Engineer: The target is an ArsR family transcriptional regulator from Euryarchaeota: MVEQQPDDLDLDAVFKALGHPIRREIIEQLADGPKSVSELADPHDVSLAAVSKHLRVLEDAGLLDIEEDGRVRRCHLDAAPLSDAFGWLTRYRVLWEDRFDALADHLENEDR

The starting nanobody is: QVQLVESGGGMVQPGGSLRLSCAASGFTSDIIASSWVRRAPGKGPEWVSTIITIIGTTSYADSVKGRFTISRDNAKNTLYLQMNSLKPEDTALYYCATFYFDDDELLDHWGQGTQVTVSS

Backbone model:
Amino acid sequence: MVEQQPDDLDLDAVFKALGHPIRREIIEQLADGPKSVSELADPHDVSLAAVSKHLRVLEDAGLLDIEEDGRVRRCHLDAAPLSDAFGWLTRYRVLWEDRFDALADHLENEDR
Amino acid sequence: QVQLVESGGGMVQPGGSLRLSCAASGFTSDIIASSWVRRAPGKGPEWVSTIITIIGTTSYADSVKGRFTISRDNAKNTLYLQMNSLKPEDTALYYCATFYFDDDELLDHWGQGTQVTVSS
């Protein structure tokens, strides 16, 4: 992959994290501000344990910071990996999609 | 069927402004992110800007930061790029792209582009 991808950005983890509708909804909930694990669980038809597994996937992707404030665990969104991932994906897709059939020749001649 | 139609391009003098629009139709929703990409004559594509639609976060290439603003009007289902302080090096064909989920599959769709020409 291109050296422009930083060492600490895991694109596979980011896109995996977005592949589940519950995780996408959790991201949207956190856009309004930090929330506790129980607050994130309330609107979903899944157990608190299942929500905690989703939160781990988000945390592993770097999208979630969980801070312990006494007994309460508060989840904070970190949107930077999303912006970086879709910025990268946009550049990559243009190279492949915009010129797919002719791009096989073009990508082999990257100097063009 | 999903369609993206760019508009708002044209000729403008250096220092001028333009607002590009990208009208989306046929989307069933769950748009995750939208981007602007440009291709200058004789060059490869260059990422310009992205908005993470579900949270509203924006990002920009260094070359346009402070001059360009990406935004989205959800009621009109339209993506915008406000381009200020335009320079000759901003001359390019500008494309919009939308990333969205259909079930659990991430899909993308691209417009055909709108030409921006900055010259005196």

Analyst: Every structure and binding outcome here is predicted rather than measured.

Engineer: Numbering the nanobody sequentially, the first mutant has T to N at position 53, T to G at position 57 and D to P at position 108. What happens?

Analyst: Binder T53 has no steady contact, T57 rests on target A79, and D108 forms a salt bridge with target R93. Predicted affinity falls, so the starting design remains the current lead. None of the replacements holds a contact, and the binder shifts, perhaps because glycine and proline alter its backbone.

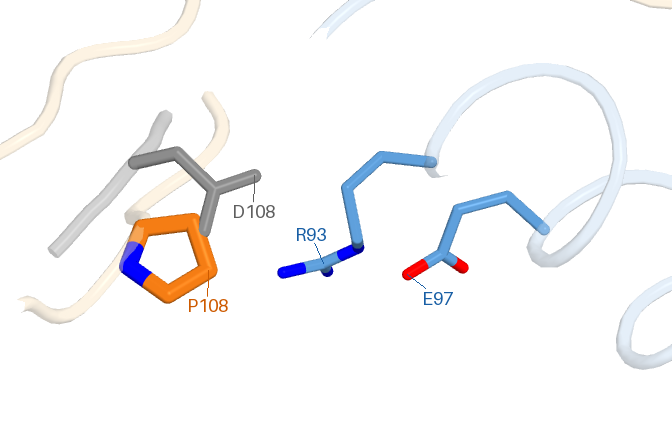
D to P at position 108, with the old side chain gray, the new one orange, and target R93 and E97 blue. Dashes in these pictures mark polar contacts in a single prediction; the text goes by what most predictions agree on, which may be fewer bonds.

Engineer: What about D to Y at position 104, L to D at position 106 and D to E at position 108?

Analyst: In CDR3, D104 grazes target G19, L106 lies against target F15 and F86, and D108 pairs with target R93. These edits are expected to hurt. Y104 and D106 make no steady contact, and E108 only brushes R93. A charged aspartate probably suits that aromatic patch poorly.

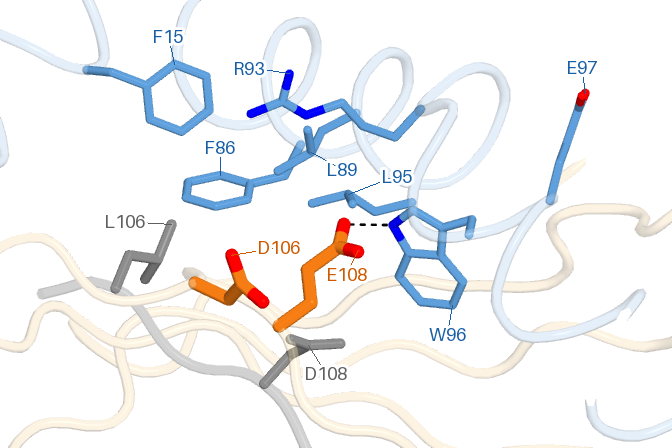
D to E at position 108 and L to D at position 106, near target F15, F86 and R93.

Engineer: And I to V at position 32, I to L at position 54, D to E at position 104 and L to F at position 107?

Analyst: I32 contacts target R24 and F86, I54 meets target I27, D104 skims target G19, and L107 has no stable partner. Predicted affinity rises, making this the current lead. V32 keeps F86, L54 reaches target E28, the longer E104 settles against G19, and F107 stays unengaged. A better fit is plausible, but no single edit can be credited.

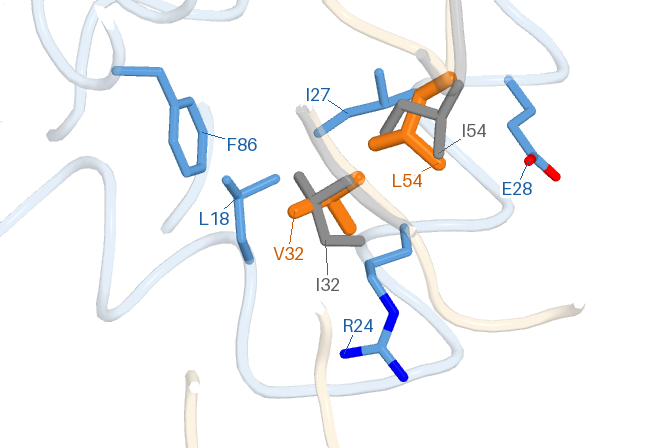
I to L at position 54 and I to V at position 32, near target R24, I27, E28 and F86.

Engineer: What does S to F at position 35 do?

Analyst: S35, in CDR1, hydrogen-bonds to target T90. The modelled interaction gets stronger, and F35 joins the current lead. Its ring rests on T90, probably covering enough surface to outweigh the lost bond. Elsewhere, binder I55 gains target L82, while binder R39 loses its salt bridge to target D98.

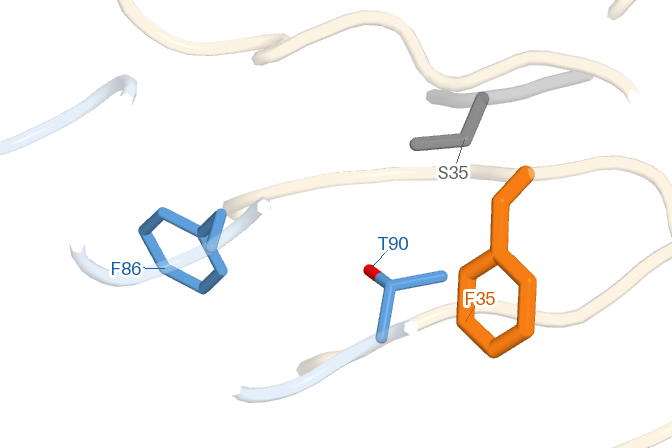
S to F at position 35, beside target F86 and T90.

Engineer: Suppose we combine L to I at position 54, T to G at position 57, E to D at position 104 and D to P at position 108.

Analyst: L54 now spans target R24, I27 and E28. T57 brushes target S83, E104 meets target G19, and D108 pairs with target R93. Predicted affinity falls sharply. I54 retains only I27, D104 makes glancing contact, and G57 and P108 disengage. The binder shifts, as it did before with this glycine and proline, suggesting a backbone effect.

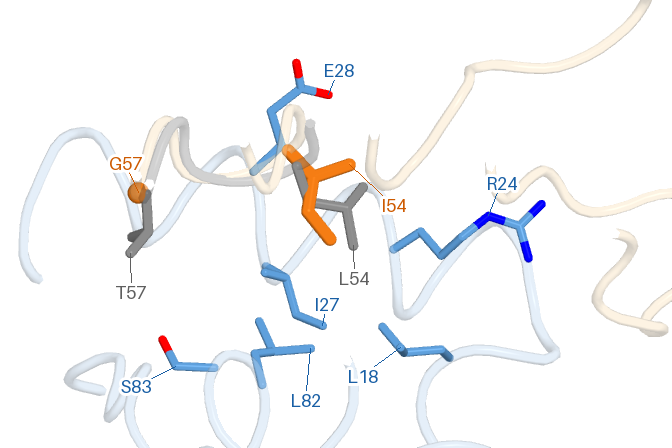
L to I at position 54 and T to G at position 57, near target R24, I27, E28 and S83.

Engineer: How about F to Y at position 35, L to Y at position 54 and D to F at position 108?

Analyst: F35 sits on target T90, L54 on target R24, I27 and E28, and D108 on target R93. This is expected to be a much weaker binder. Y35 hydrogen-bonds to T90 and the target's F86 backbone, Y54 bonds to R24, and F108 touches R93 without a salt bridge. The new bonds may not repay disturbed packing, since binder I52 loses F86 and binder F99 loses T90.

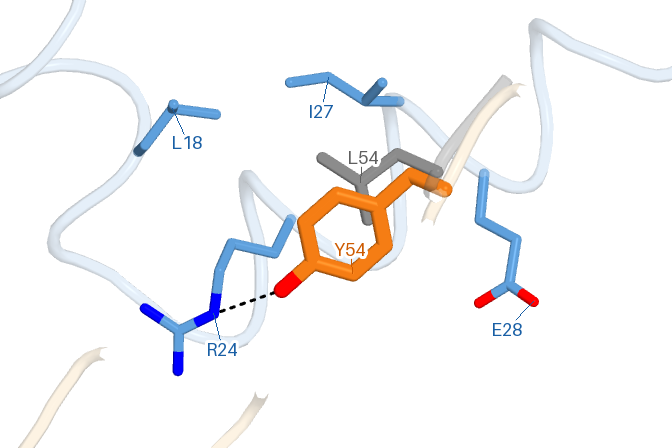
L to Y at position 54, near target R24, I27 and E28.

Engineer: And F to R at position 99 alone?

Analyst: F99, in CDR3, nestles among target F86, L89, T90 and R93. The edit is expected to hurt badly. No reliable bound arrangement emerges, so I can only infer that a positive charge is unwelcome on a largely nonpolar patch beside R93.

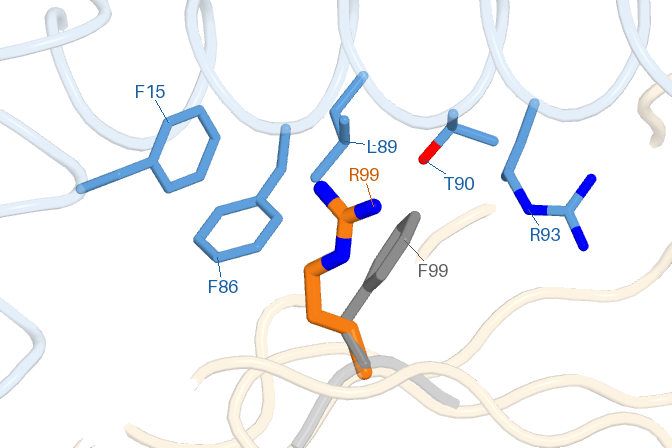
F to R at position 99, laid onto the current lead's pose near target F86, L89, T90 and R93.

Engineer: Take F to S at position 99, F to L at position 101, E to T at position 104 and L to F at position 106.

Analyst: F99 occupies that same patch, F101 covers target L18, G19 and R24, E104 meets G19, and L106 touches target F15. The modelled interaction gets far weaker. The binder cannot be placed with confidence. Removing the rings at 99 and 101 probably strips away important hydrophobic packing.

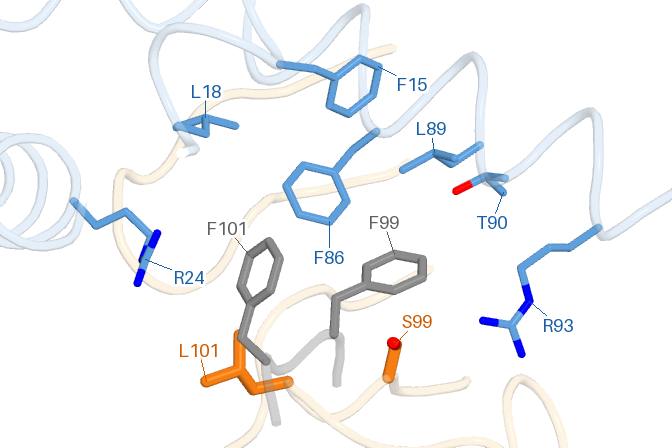
F to L at position 101 and F to S at position 99, with target L18, R24, F86 and L89.

Engineer: What of F to S at position 35, E to D at position 104 and D to L at position 108?

Analyst: The old residues contact target T90, G19 and R93, respectively. Predicted affinity falls. The binder shifts, S35 and D104 scarcely reach their partners, and L108 meets target V94. Losing the ring at 35 is a likely contributor, given its predicted benefit alone.

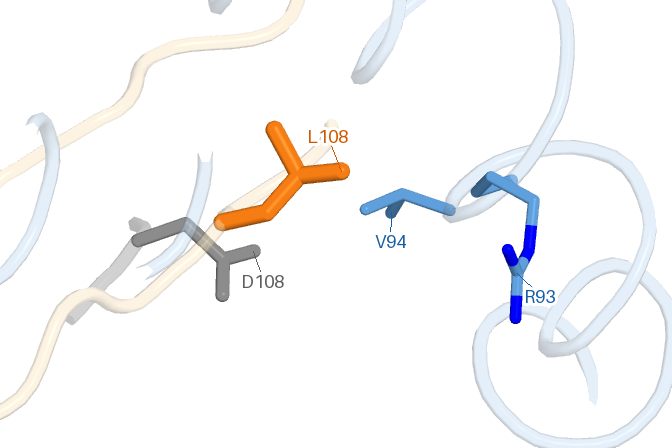
D to L at position 108, near target R93 and V94.

Engineer: Next is V to T at position 32, L to D at position 54, I to T at position 55 and E to R at position 104.

Analyst: V32 touches target F86, and E104 target G19. In CDR2, L54 covers target R24, I27 and E28, and I55 target A31 and L82. Predicted affinity drops steeply. There is no dependable pose to inspect, but polar replacements probably sacrifice hydrophobic packing, and D54 may repel E28.

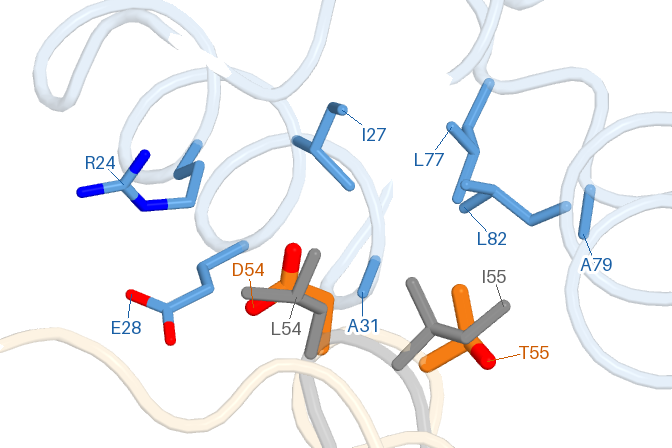
I to T at position 55 and L to D at position 54, laid onto the current lead's pose near target I27, E28, A31 and L82.

Engineer: What follows from D to G at position 30, E to I at position 105 and D to L at position 108?

Analyst: D30 and D108 form salt bridges with target R24 and R93, respectively, while E105 has no steady partner. The edits are expected to help, and this becomes the current lead. G30 only grazes R24, and neither I105 nor L108 holds a contact. The contacts don't explain the gain, though both bridges appear dispensable.

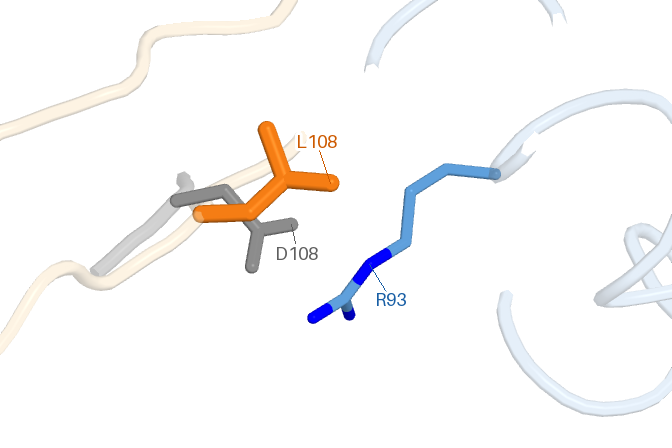
D to L at position 108, near target R93.

Engineer: And S to D at position 29?

Analyst: S29, in CDR1, lightly touches target R24. Predicted affinity is essentially unchanged, so the current lead keeps serine. D29 also just brushes R24, perhaps too peripherally for its charge to matter.

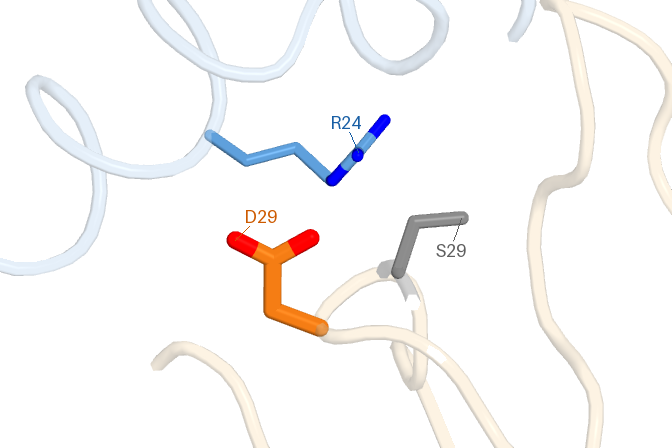
S to D at position 29, beside target R24.

Engineer: Consider A to G at position 33, T to A at position 50, I to W at position 52 and I to L at position 55.

Analyst: A33 meets target F86, and T50 skims target T90. I52 lies across target L82, S83 and F86, and I55 across target A31 and L82. A far weaker binder is expected. G33 and A50 lose contact, W52 keeps only F86, and L55 trades A31 for target A79. Binder F99 also loses F86, possibly because tryptophan crowds the area.

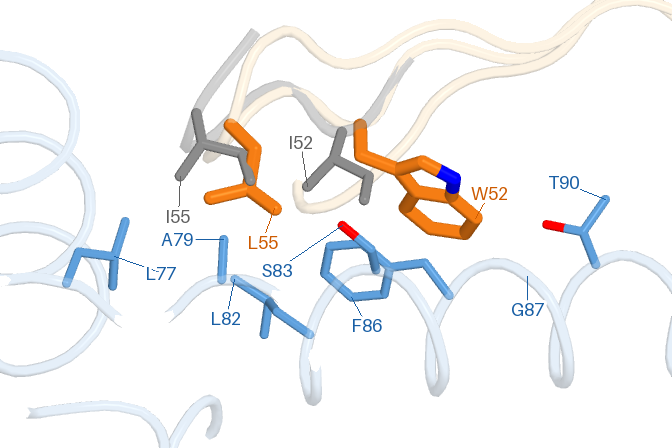
I to L at position 55 and I to W at position 52, near target A79, L82, S83 and F86.

Engineer: What about V to F at position 32, F to S at position 35, D to E at position 102 and E to D at position 104?

Analyst: V32, F35 and E104 contact target F86, T90 and G19, respectively, while D102 is unengaged. The modelled interaction gets much weaker. F32 adds target L18, R24 and L82, S35 hydrogen-bonds to T90, D104 keeps G19, and E102 stays free. However, the binder shifts, and its I55 leaves target A31 and L82. The new ring may displace CDR2, compounding the loss of F35.

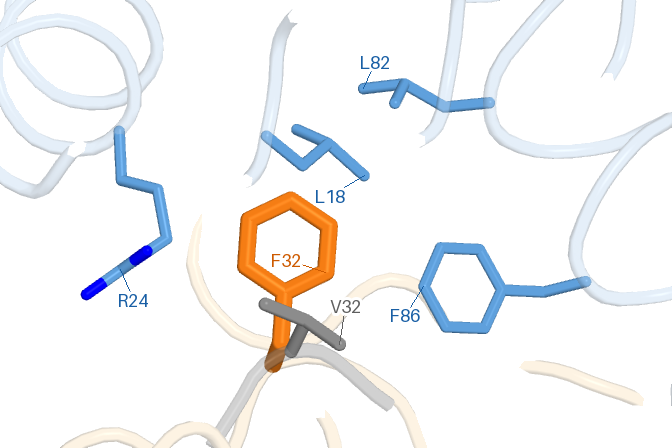
V to F at position 32, among target L18, R24, L82 and F86.

Engineer: And G to P at position 30, F to E at position 35, F to M at position 99 and L to H at position 106?

Analyst: G30 grazes target R24, F35 rests on target T90, F99 on target F86 and L89, and L106 on target F15. This is expected to hurt greatly. No trustworthy placement results, plausibly because several nonpolar contacts are disrupted together.

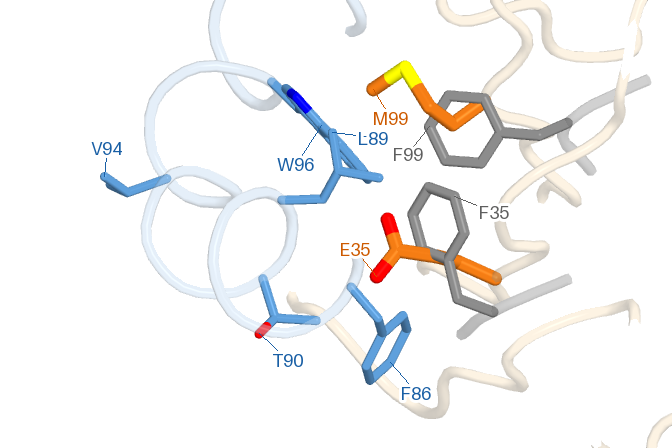
F to M at position 99 and F to E at position 35, with target F86, L89 and T90.

Engineer: What does L to Y at position 54 do by itself?

Analyst: L54 lies against target R24, I27 and E28. Predicted affinity falls a long way. Y54 keeps those partners and adds a hydrogen bond to R24, so the contacts don't account for the drop.

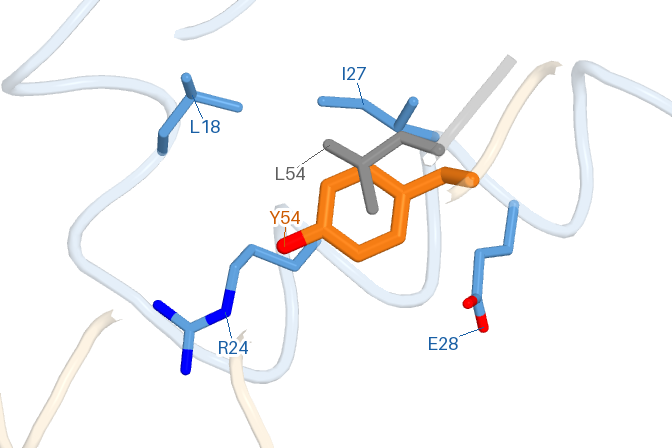
L to Y at position 54, beside target L18, R24, I27 and E28.

Engineer: Which design is best overall?

Analyst: The one carrying G30, V32, F35, L54, E104, I105, F107 and L108, which is expected to be a much stronger binder than the start: QVQLVESGGGMVQPGGSLRLSCAASGFTSGIVASFWVRRAPGKGPEWVSTIITLIGTTSYADSVKGRFTISRDNAKNTLYLQMNSLKPEDTALYYCATFYFDDEILFLHWGQGTQVTVSS

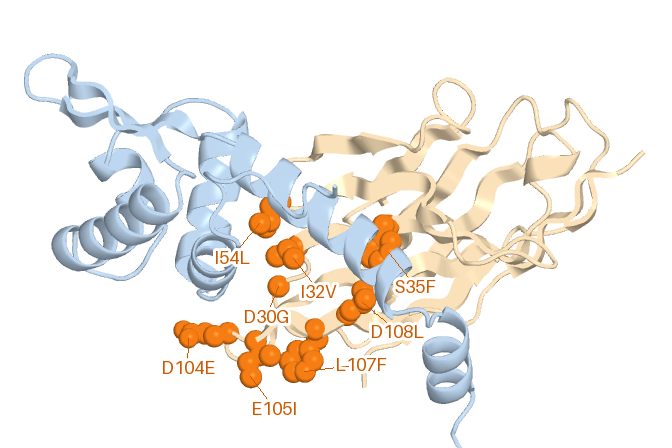
The final complex, with the target pale blue, the binder pale orange and side chains that differ from the start as orange spheres.

Engineer: So what does this target want from a binder?

Analyst: The predictions favor well-fitted nonpolar side chains against its helices. Binder V32, A33, I52 and F99 surround target F86, while binder F101 and L106 cover target L18 and F15. Framework P45 and W110 meet target F100, and framework R39 pairs with target D101.

Single edits support phenylalanine at binder positions 35 and 99, and leucine over tyrosine at 54. Combined edits suggest, less firmly, small nonpolar residues at 32 and 33, isoleucine at 52 and 55, phenylalanine at 101, glutamate at 104 and leucine at 106.

The predictions disfavor charges at the hydrophobic contacts, bulky rings at 32, 52 or 54, and glycine at 57 together with proline at 108. Added hydrogen bonds do not ensure higher predicted affinity, and salt bridges to target R24 and R93 appear optional.